The target is an addiction module antidote of the HigA family from Duganella, or possibly one domain of it. Its site is a mostly helical surface, with a hydrophobic center and a rim of charged and polar side chains.

Target sequence: MIEDKMRPIHPGEILREDFMVPLKMKPAAFATVLDLPLPVLSDVLNEKRSISAEIAAHIVRHFGGHVDFWLRLQKSYDDKTASLKPGQPGPARPAASS

Starting minibinder, 65 residues: GEEEEELDEETVKAAKKAFKIALEIGYEIMKKNGGILSDEDIYSFPELNRELTKKAIELVKKLKQ

Predicted starting complex, target first:
């Protein structure tokens, strides 16, 4: 049977489950080795913060690879999650006609 | 009170080498696809990374014998 459930994957999940956990590291230790503030890394690992180019550079400095890979992972997530609510603008405000 | 086992330095180095290889393969797939990653490419990356990591750790254990 083929699994057909392709939910959006935040790159923070990948960083957490496929880098941090296999190394048996806690978030505080992981933040130290990546040279990132713990609150910043924690937000990424909890999928509350996007992986920016700066954050990706810290990941790449420690683990190797390429910043653009992480940025593409983030863009793919952002694109998929944006399409889930196509008719939801920001807070309700009157718009001035142009 | 957390139930975590620390890895020794050789095991950590082996895992990091596997991570680097997996990251390079993922990047090459992205470049081959014109800078795009499909859902299947994204889902396959964690599996590749974990398999390479397991093999790297097993090899380090063999070299210690």
């Amino acid at each position: 049977m083929i699994e057909d459930k392709m939910r959006p994957i935040h790159p923070g999940e990948i960083l957490r489950e496929d880098f941090m956990v296999p190394l048996k590291m806690k978030p505080a230790a992981f933040a130290t080795v990546l040279d990132l503030p713990l609150p910043v890394l924690s937000d990424v690992l909890n999928e509350k913060r996007s992986i920016s180019a700066e954050i990706a550079a810290h990941i790449v400095r420690h683990f190797g690879g390429h910043v653009d890979f992480w940025l593409r992972l983030q863009k793919s997530y952002d694109d998929k999650t944006a399409s889930l609510k196509p008719g939801q603008p920001g807070p309700a405000r009157p718009a001035a006609s142009s | 009170g957390e139930e975590e086992e620390e890895l020794d330095e050789e095991t950590v180095k082996a895992a990091k080498k596997a991570f680097k290889i997996a990251l390079e393969i993922g990047y090459e797939i992205m470049k081959k696809n014109g800078g795009i990653l499909s859902d299947e490419d994204i889902y396959s990356f964690p599996e590749l990374n974990r398999e390479l990591t397991k093999k790297a750790i097993e090899l380090v254990k063999k070299l210690k014998q």

All structures and effects on binding here come from prediction, not measurement. Each step changes the baseline, the best design so far, beginning with this two-helix minibinder.

Step 1 changes binder leucine 23 to tyrosine and arginine 50 to isoleucine. The leucine sits among target Phe19, Phe63, Gly65, Phe69 and Trp70, while the arginine pairs with target Asp18 and hydrogen-bonds to the Glu17 backbone. The predicted effect is strongly negative. No reliable binding pose emerges, so neither change can be singled out.

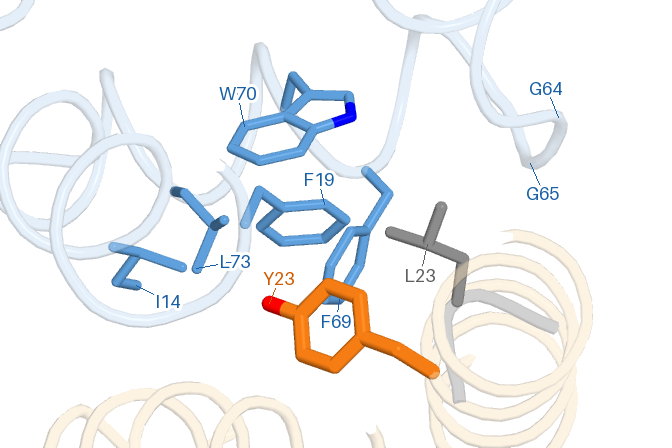
Leucine 23 (gray) to tyrosine (orange), overlaid on the earlier pose, with target residues including Phe19, Phe69 and Trp70 in blue. These views use one predicted model apiece and draw its polar contacts as dashes; the description keeps to bonds found in a majority of the models.

Step 2 changes glutamate 5 to asparagine and proline 46 to alanine. The glutamate grazes target Lys24, and the proline rests on target Ile14. Predicted binding is essentially unchanged, and the baseline stays. Neither new residue makes firm contact, suggesting that the old ones contribute little.

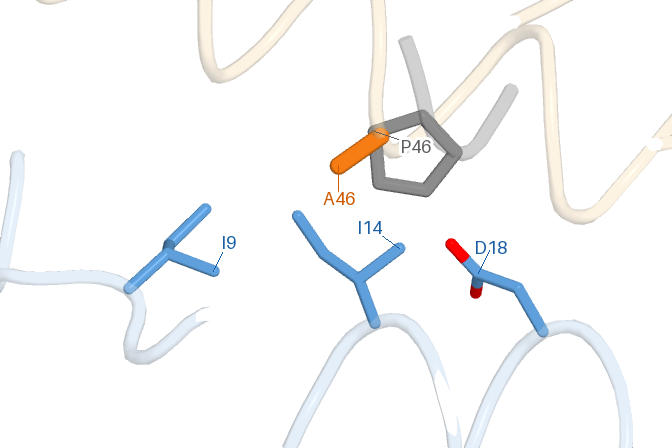
Proline 46 to alanine, near target Ile9, Ile14 and Asp18.

Step 3 changes glutamate 24 to aspartate and methionine 30 to tryptophan. The glutamate hydrogen-bonds to target His66; the methionine lies against target Asp68, Phe69 and Arg72. The pair is predicted to be severely damaging. The binder cannot be placed with confidence, so a shortened acid and an oversized ring are only possible explanations.

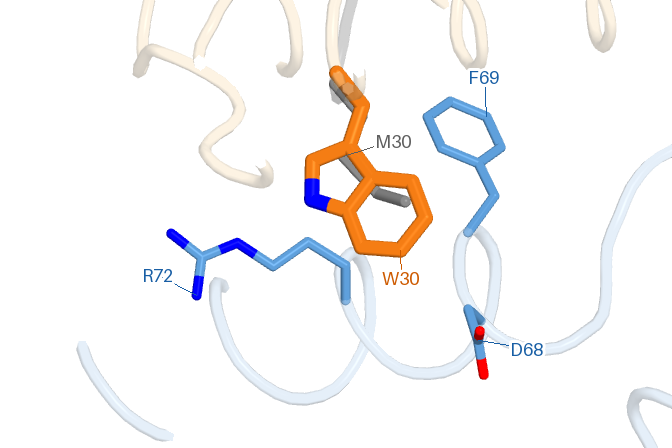
Methionine 30 to tryptophan, beside target Asp68, Phe69 and Arg72.

Step 4 changes alanine 15 to valine and glycine 26 to tryptophan, at positions that skim target Leu23 and Phe69, respectively. The variant scores below the baseline. Both larger residues meet those neighbors more fully, but binder Lys16 leaves target Phe63 and binder Arg50 loses its hydrogen bond. The added bulk may shift the binder.

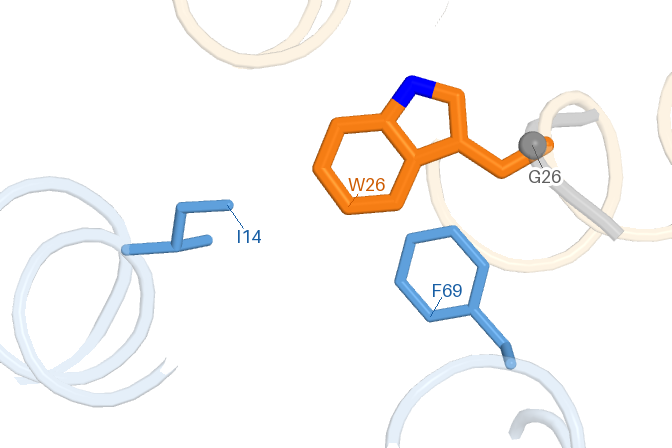
Glycine 26 to tryptophan, with target Ile14 and Phe69.

Step 5 changes lysine 20 to arginine and isoleucine 42 to valine. The lysine brushes target Phe63, and the isoleucine contacts target Ile9 and Leu73. This is predicted to improve binding and becomes the baseline. Val42 keeps both partners and Arg20 stays peripheral, so their contacts do not readily explain the gain.

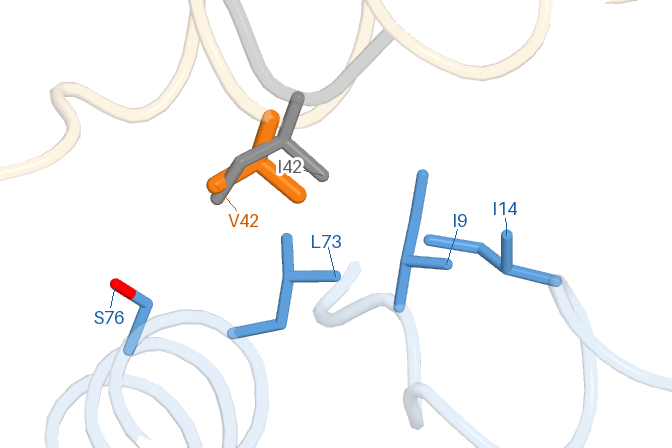
Isoleucine 42 to valine, near target Ile9, Ile14, Leu73 and Ser76.

Step 6 changes glutamate 2 to asparagine and proline 46 to arginine. The glutamate has no lasting contact, and the proline now just reaches target Asp18. The result is computed to be favorable, and both changes carry forward. Binder Arg46 lies along target Ile9, Glu13 and Ile14 and forms salt bridges with Glu13 and Asp18. With Asn2 still off the interface, these bridges are the likely, though not isolated, cause, apparently outweighing repulsion from target Arg7.

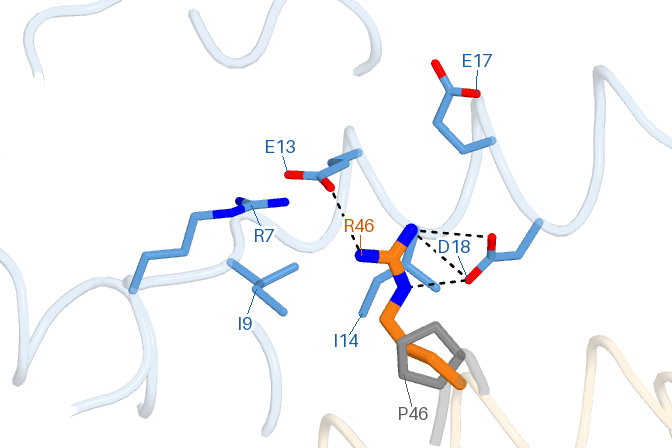
Proline 46 to arginine, among target residues including Arg7, Glu13 and Asp18.

Step 7 changes phenylalanine 19 to serine, aspartate 39 to serine, valine 42 to isoleucine and tyrosine 43 to arginine. On the target, the phenylalanine touches Phe19, Leu23 and Phe63, the aspartate Met6 and Lys80, the valine Leu73, and the tyrosine Met6 and Ile9. The set is predicted to be tolerated, without displacing the baseline. Ser19 retains only target Phe19, Arg43 only target Met6, and Ser39 replaces a salt bridge to target Lys80 with a hydrogen bond. These positions may be forgiving, or the effects may cancel.

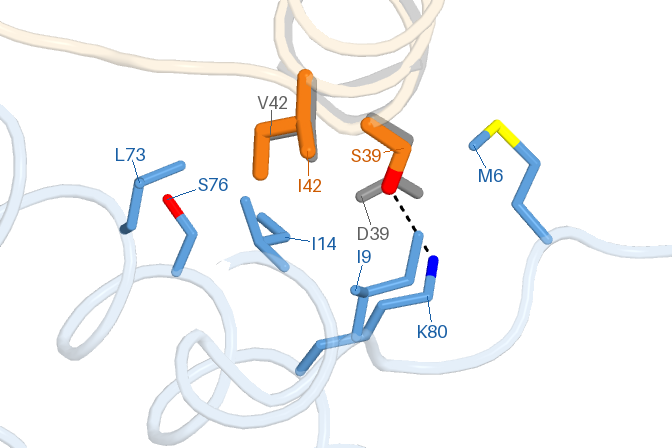
Aspartate 39 to serine and valine 42 to isoleucine, near target Met6, Leu73 and Lys80.

Step 8 changes leucine 7 to glutamate, leucine 23 to phenylalanine, tyrosine 27 to phenylalanine and arginine 46 to leucine. In order, the originals contact target Leu23 and Lys24, the aromatic center, His66, and the Glu13 and Asp18 pair. The combination is predicted to impair binding greatly. Binder Leu46 cannot form the salt bridges, and binder Phe23 leaves target Phe19 and Phe63 for Ile14 and Leu73. Either could contribute to the loss.

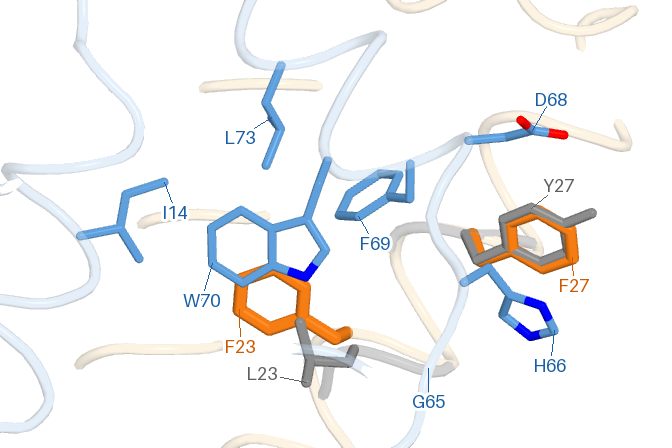
Leucine 23 and tyrosine 27 each to phenylalanine, near target His66, Phe69 and Trp70.

Step 9 changes leucine 7 to tyrosine and isoleucine 36 to threonine. The leucine leans on target Leu23 and Lys24, and the isoleucine grazes target Arg72. The predicted effect is negative. Tyr7 keeps only target Leu23, and binder Lys16 loses its hydrogen bond to target His62, perhaps because the first helix settles differently.

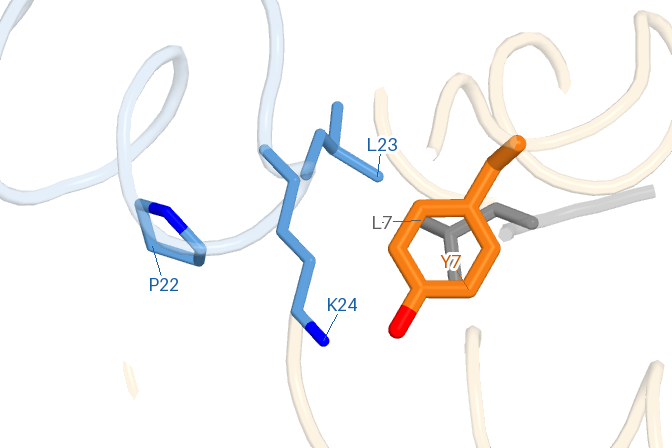
Leucine 7 to tyrosine, beside target Pro22, Leu23 and Lys24.

Step 10 changes tyrosine 27 to phenylalanine, leucine 37 to lysine, aspartate 39 to asparagine and phenylalanine 45 to leucine. On the target, the tyrosine meets His66, the leucine covers Phe69, Arg72 and Leu73, the aspartate pairs with Lys80, and the phenylalanine touches Phe69. This is computed to be unfavorable. Phe27 and Asn39 gain contacts, but Lys37 and Leu45 hardly reach the target, and the binder loop loses its backbone hydrogen bonds to target Arg72 and Ser76. A hydrophobic residue at 37 probably helps seat that loop.

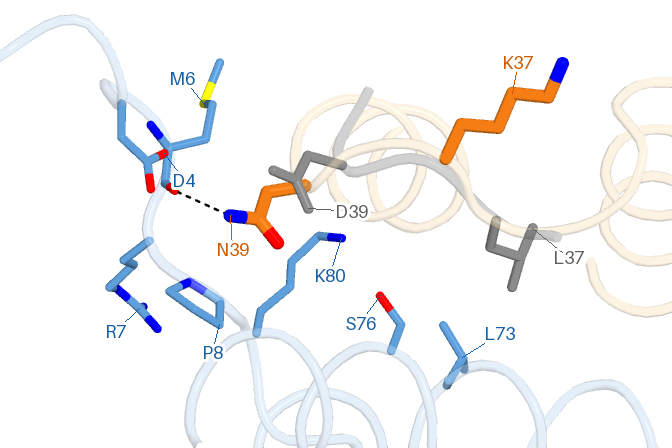
Aspartate 39 to asparagine and leucine 37 to lysine, near target Met6, Leu73, Ser76 and Lys80.

Step 11 changes lysine 16 to isoleucine, phenylalanine 19 to methionine, arginine 46 to glutamate and arginine 50 to isoleucine. The lysine hydrogen-bonds to target His62, the phenylalanine contacts target Phe19, Leu23 and Phe63, and both arginines pair with target Asp18. The variant scores below the baseline. Met19 preserves the packing, but the hydrogen bond and the arginines' salt bridges disappear. Binder Glu46 faces target Glu13 and Asp18, making repulsion a likely factor.

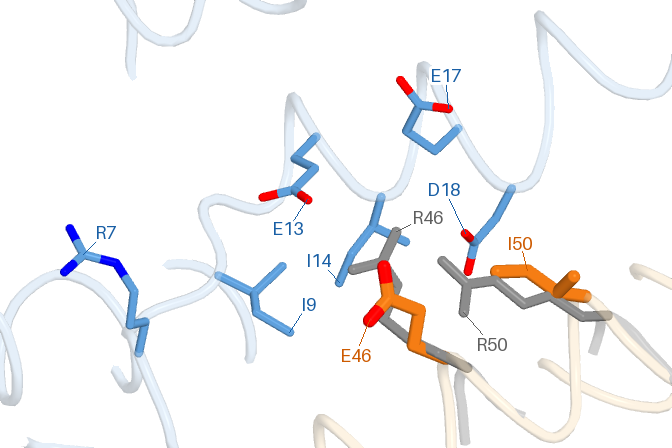
Arginine 46 to glutamate and arginine 50 to isoleucine, near target Glu13, Glu17 and Asp18.

Step 12 changes phenylalanine 19 to methionine, aspartate 39 to serine, valine 42 to isoleucine and leucine 63 to alanine. The phenylalanine sits against target Phe19, Leu23 and Phe63, the aspartate against Met6 and Lys80, and the valine against Leu73; the leucine is off the interface. The set is predicted to be advantageous and becomes the baseline. The same partners remain, with Ser39 hydrogen-bonding to target Lys80, and binder Lys16 now also reaches target Leu23. Flexible methionine may fit more comfortably, but no single change can take the credit.

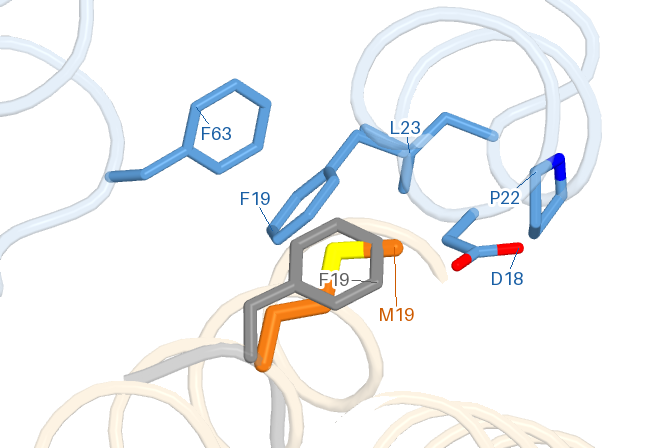
Phenylalanine 19 to methionine, near target Phe19, Leu23 and Phe63.

Step 13 changes leucine 7 to tyrosine and arginine 20 to lysine. The leucine contacts target Leu23 and Lys24, and the arginine skims target Phe63 and Gly64. The predicted effect is neutral, so the baseline holds. Tyr7 rests on target Lys24 and Lys20 on target Gly64. Tyrosine here evidently need not be costly, so the loss in step 9 may reflect its companion change or the earlier background.

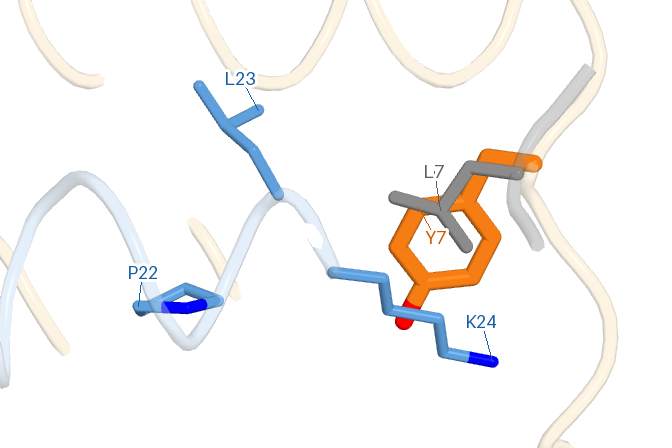
Leucine 7 to tyrosine, with target Pro22, Leu23 and Lys24.

Step 14 changes leucine 23 to tryptophan and asparagine 49 to histidine. The leucine nestles among target Phe19, Phe69 and Trp70, while the asparagine brushes target Asp18 and Phe19. The pair is predicted to impair binding. Yet Trp23 adds target Ile14 and Leu73, and His49 hydrogen-bonds to the backbone of target Asp18. The contacts do not explain the loss, though crowding at position 23 would fit all the aromatic replacements tried there.

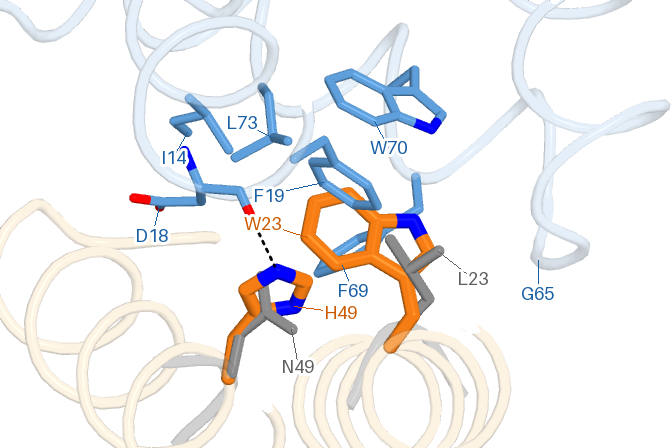
Leucine 23 to tryptophan and asparagine 49 to histidine, near target Asp18, Phe19, Phe69 and Trp70.

Step 15 changes glutamates 4 and 6 to aspartate, alanine 15 to tyrosine and methionine 30 to glutamate. The first three have little or no contact, whereas the methionine spans target Asp68, Phe69 and Arg72. The result is computed to be unfavorable. Tyr15 packs against target Pro22 and Leu23, but Glu30 retains only target Arg72. A carboxylate probably sits poorly beside an aromatic ring and another acid.

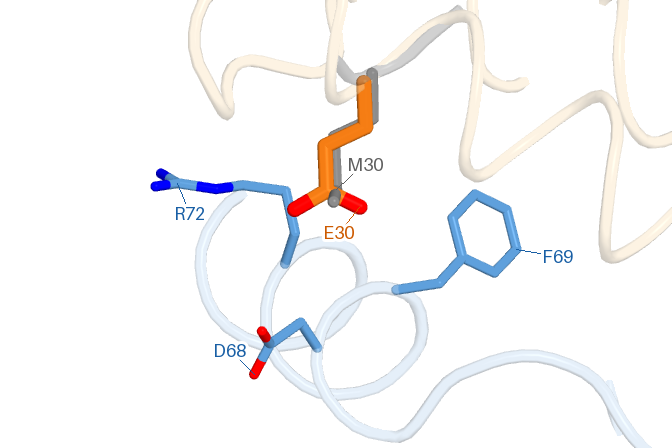
Methionine 30 to glutamate, beside target Asp68, Phe69 and Arg72.

Step 16 changes leucine 7 to isoleucine and glutamate 40 to isoleucine. The leucine touches target Leu23 and Lys24, and the glutamate target Met6. The variant scores about level with the baseline and is not kept. Both isoleucines inherit those contacts, suggesting some latitude at these edges.

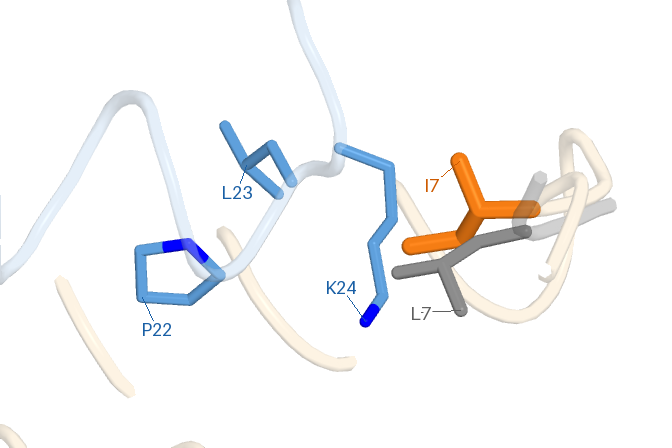
Leucine 7 to isoleucine, next to target Pro22, Leu23 and Lys24.

Step 17 changes glutamate 40 to methionine and arginine 50 to tyrosine. The originals rest on target Met6 and Asp18, respectively. The changes are predicted to be tolerated but bring no gain, and the baseline stays. Met40 keeps its contact while Tyr50 has no stable partner, so binder Arg50 appears dispensable in this background.

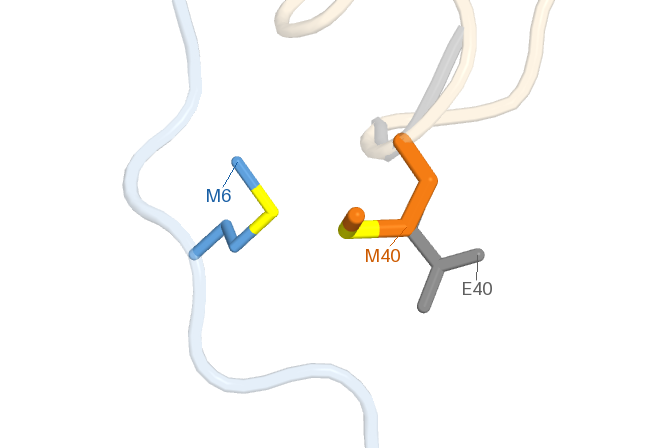
Glutamate 40 to methionine, beside target Met6.

The best design is the one from step 12, whose predicted binding is far better than that of the start, with a confidently modelled interface. It carries Asn2, Met19, Arg20, Ser39, Arg46 and Ala63, while position 42 has returned to isoleucine.

Final sequence: GNEEEELDEETVKAAKKAMRIALEIGYEIMKKNGGILSSEDIYSFRELNRELTKKAIELVKKAKQ

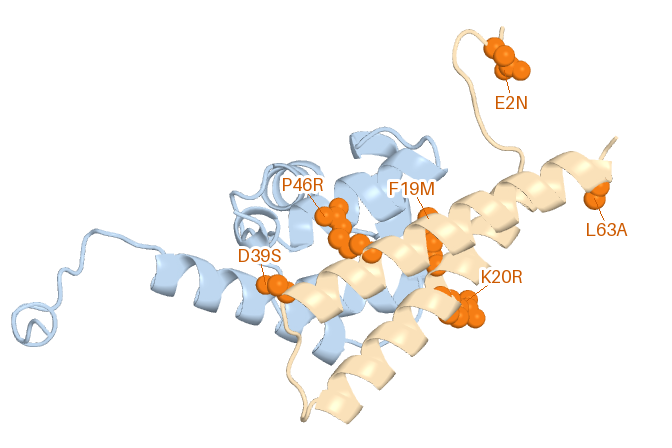
The whole final complex, with the target pale blue, the binder pale orange and side chains that differ from the start as orange spheres.

Against this target, the predictions favor a hydrophobic center of well-matched size. Binder Leu23 fits against target Phe19, Phe69 and Trp70, with methionine or phenylalanine suiting binder position 19 alongside. Binder Met30, Leu37, Phe45 and an isoleucine or valine at 42 cover target Phe69 and Leu73.

At the rim, they favor a long, positive side chain at binder position 46, where arginine reaches target Glu13 and Asp18. The best model also keeps hydrogen bonds from binder Lys16 to target His62, from binder Glu24 to target His66, from binder Ser39 to target Lys80, and from the binder's loop backbone to target Arg72 and Ser76. Binder positions 20, 40 and 50 appear more permissive.

Because the changes come in groups, the cautions are inferences. The predictions argue against aromatic residues at binder position 23, great bulk at 26 or 30, charge at 30 or 37, and an acid at 46. They favor fit and matching charge over simply adding contacts.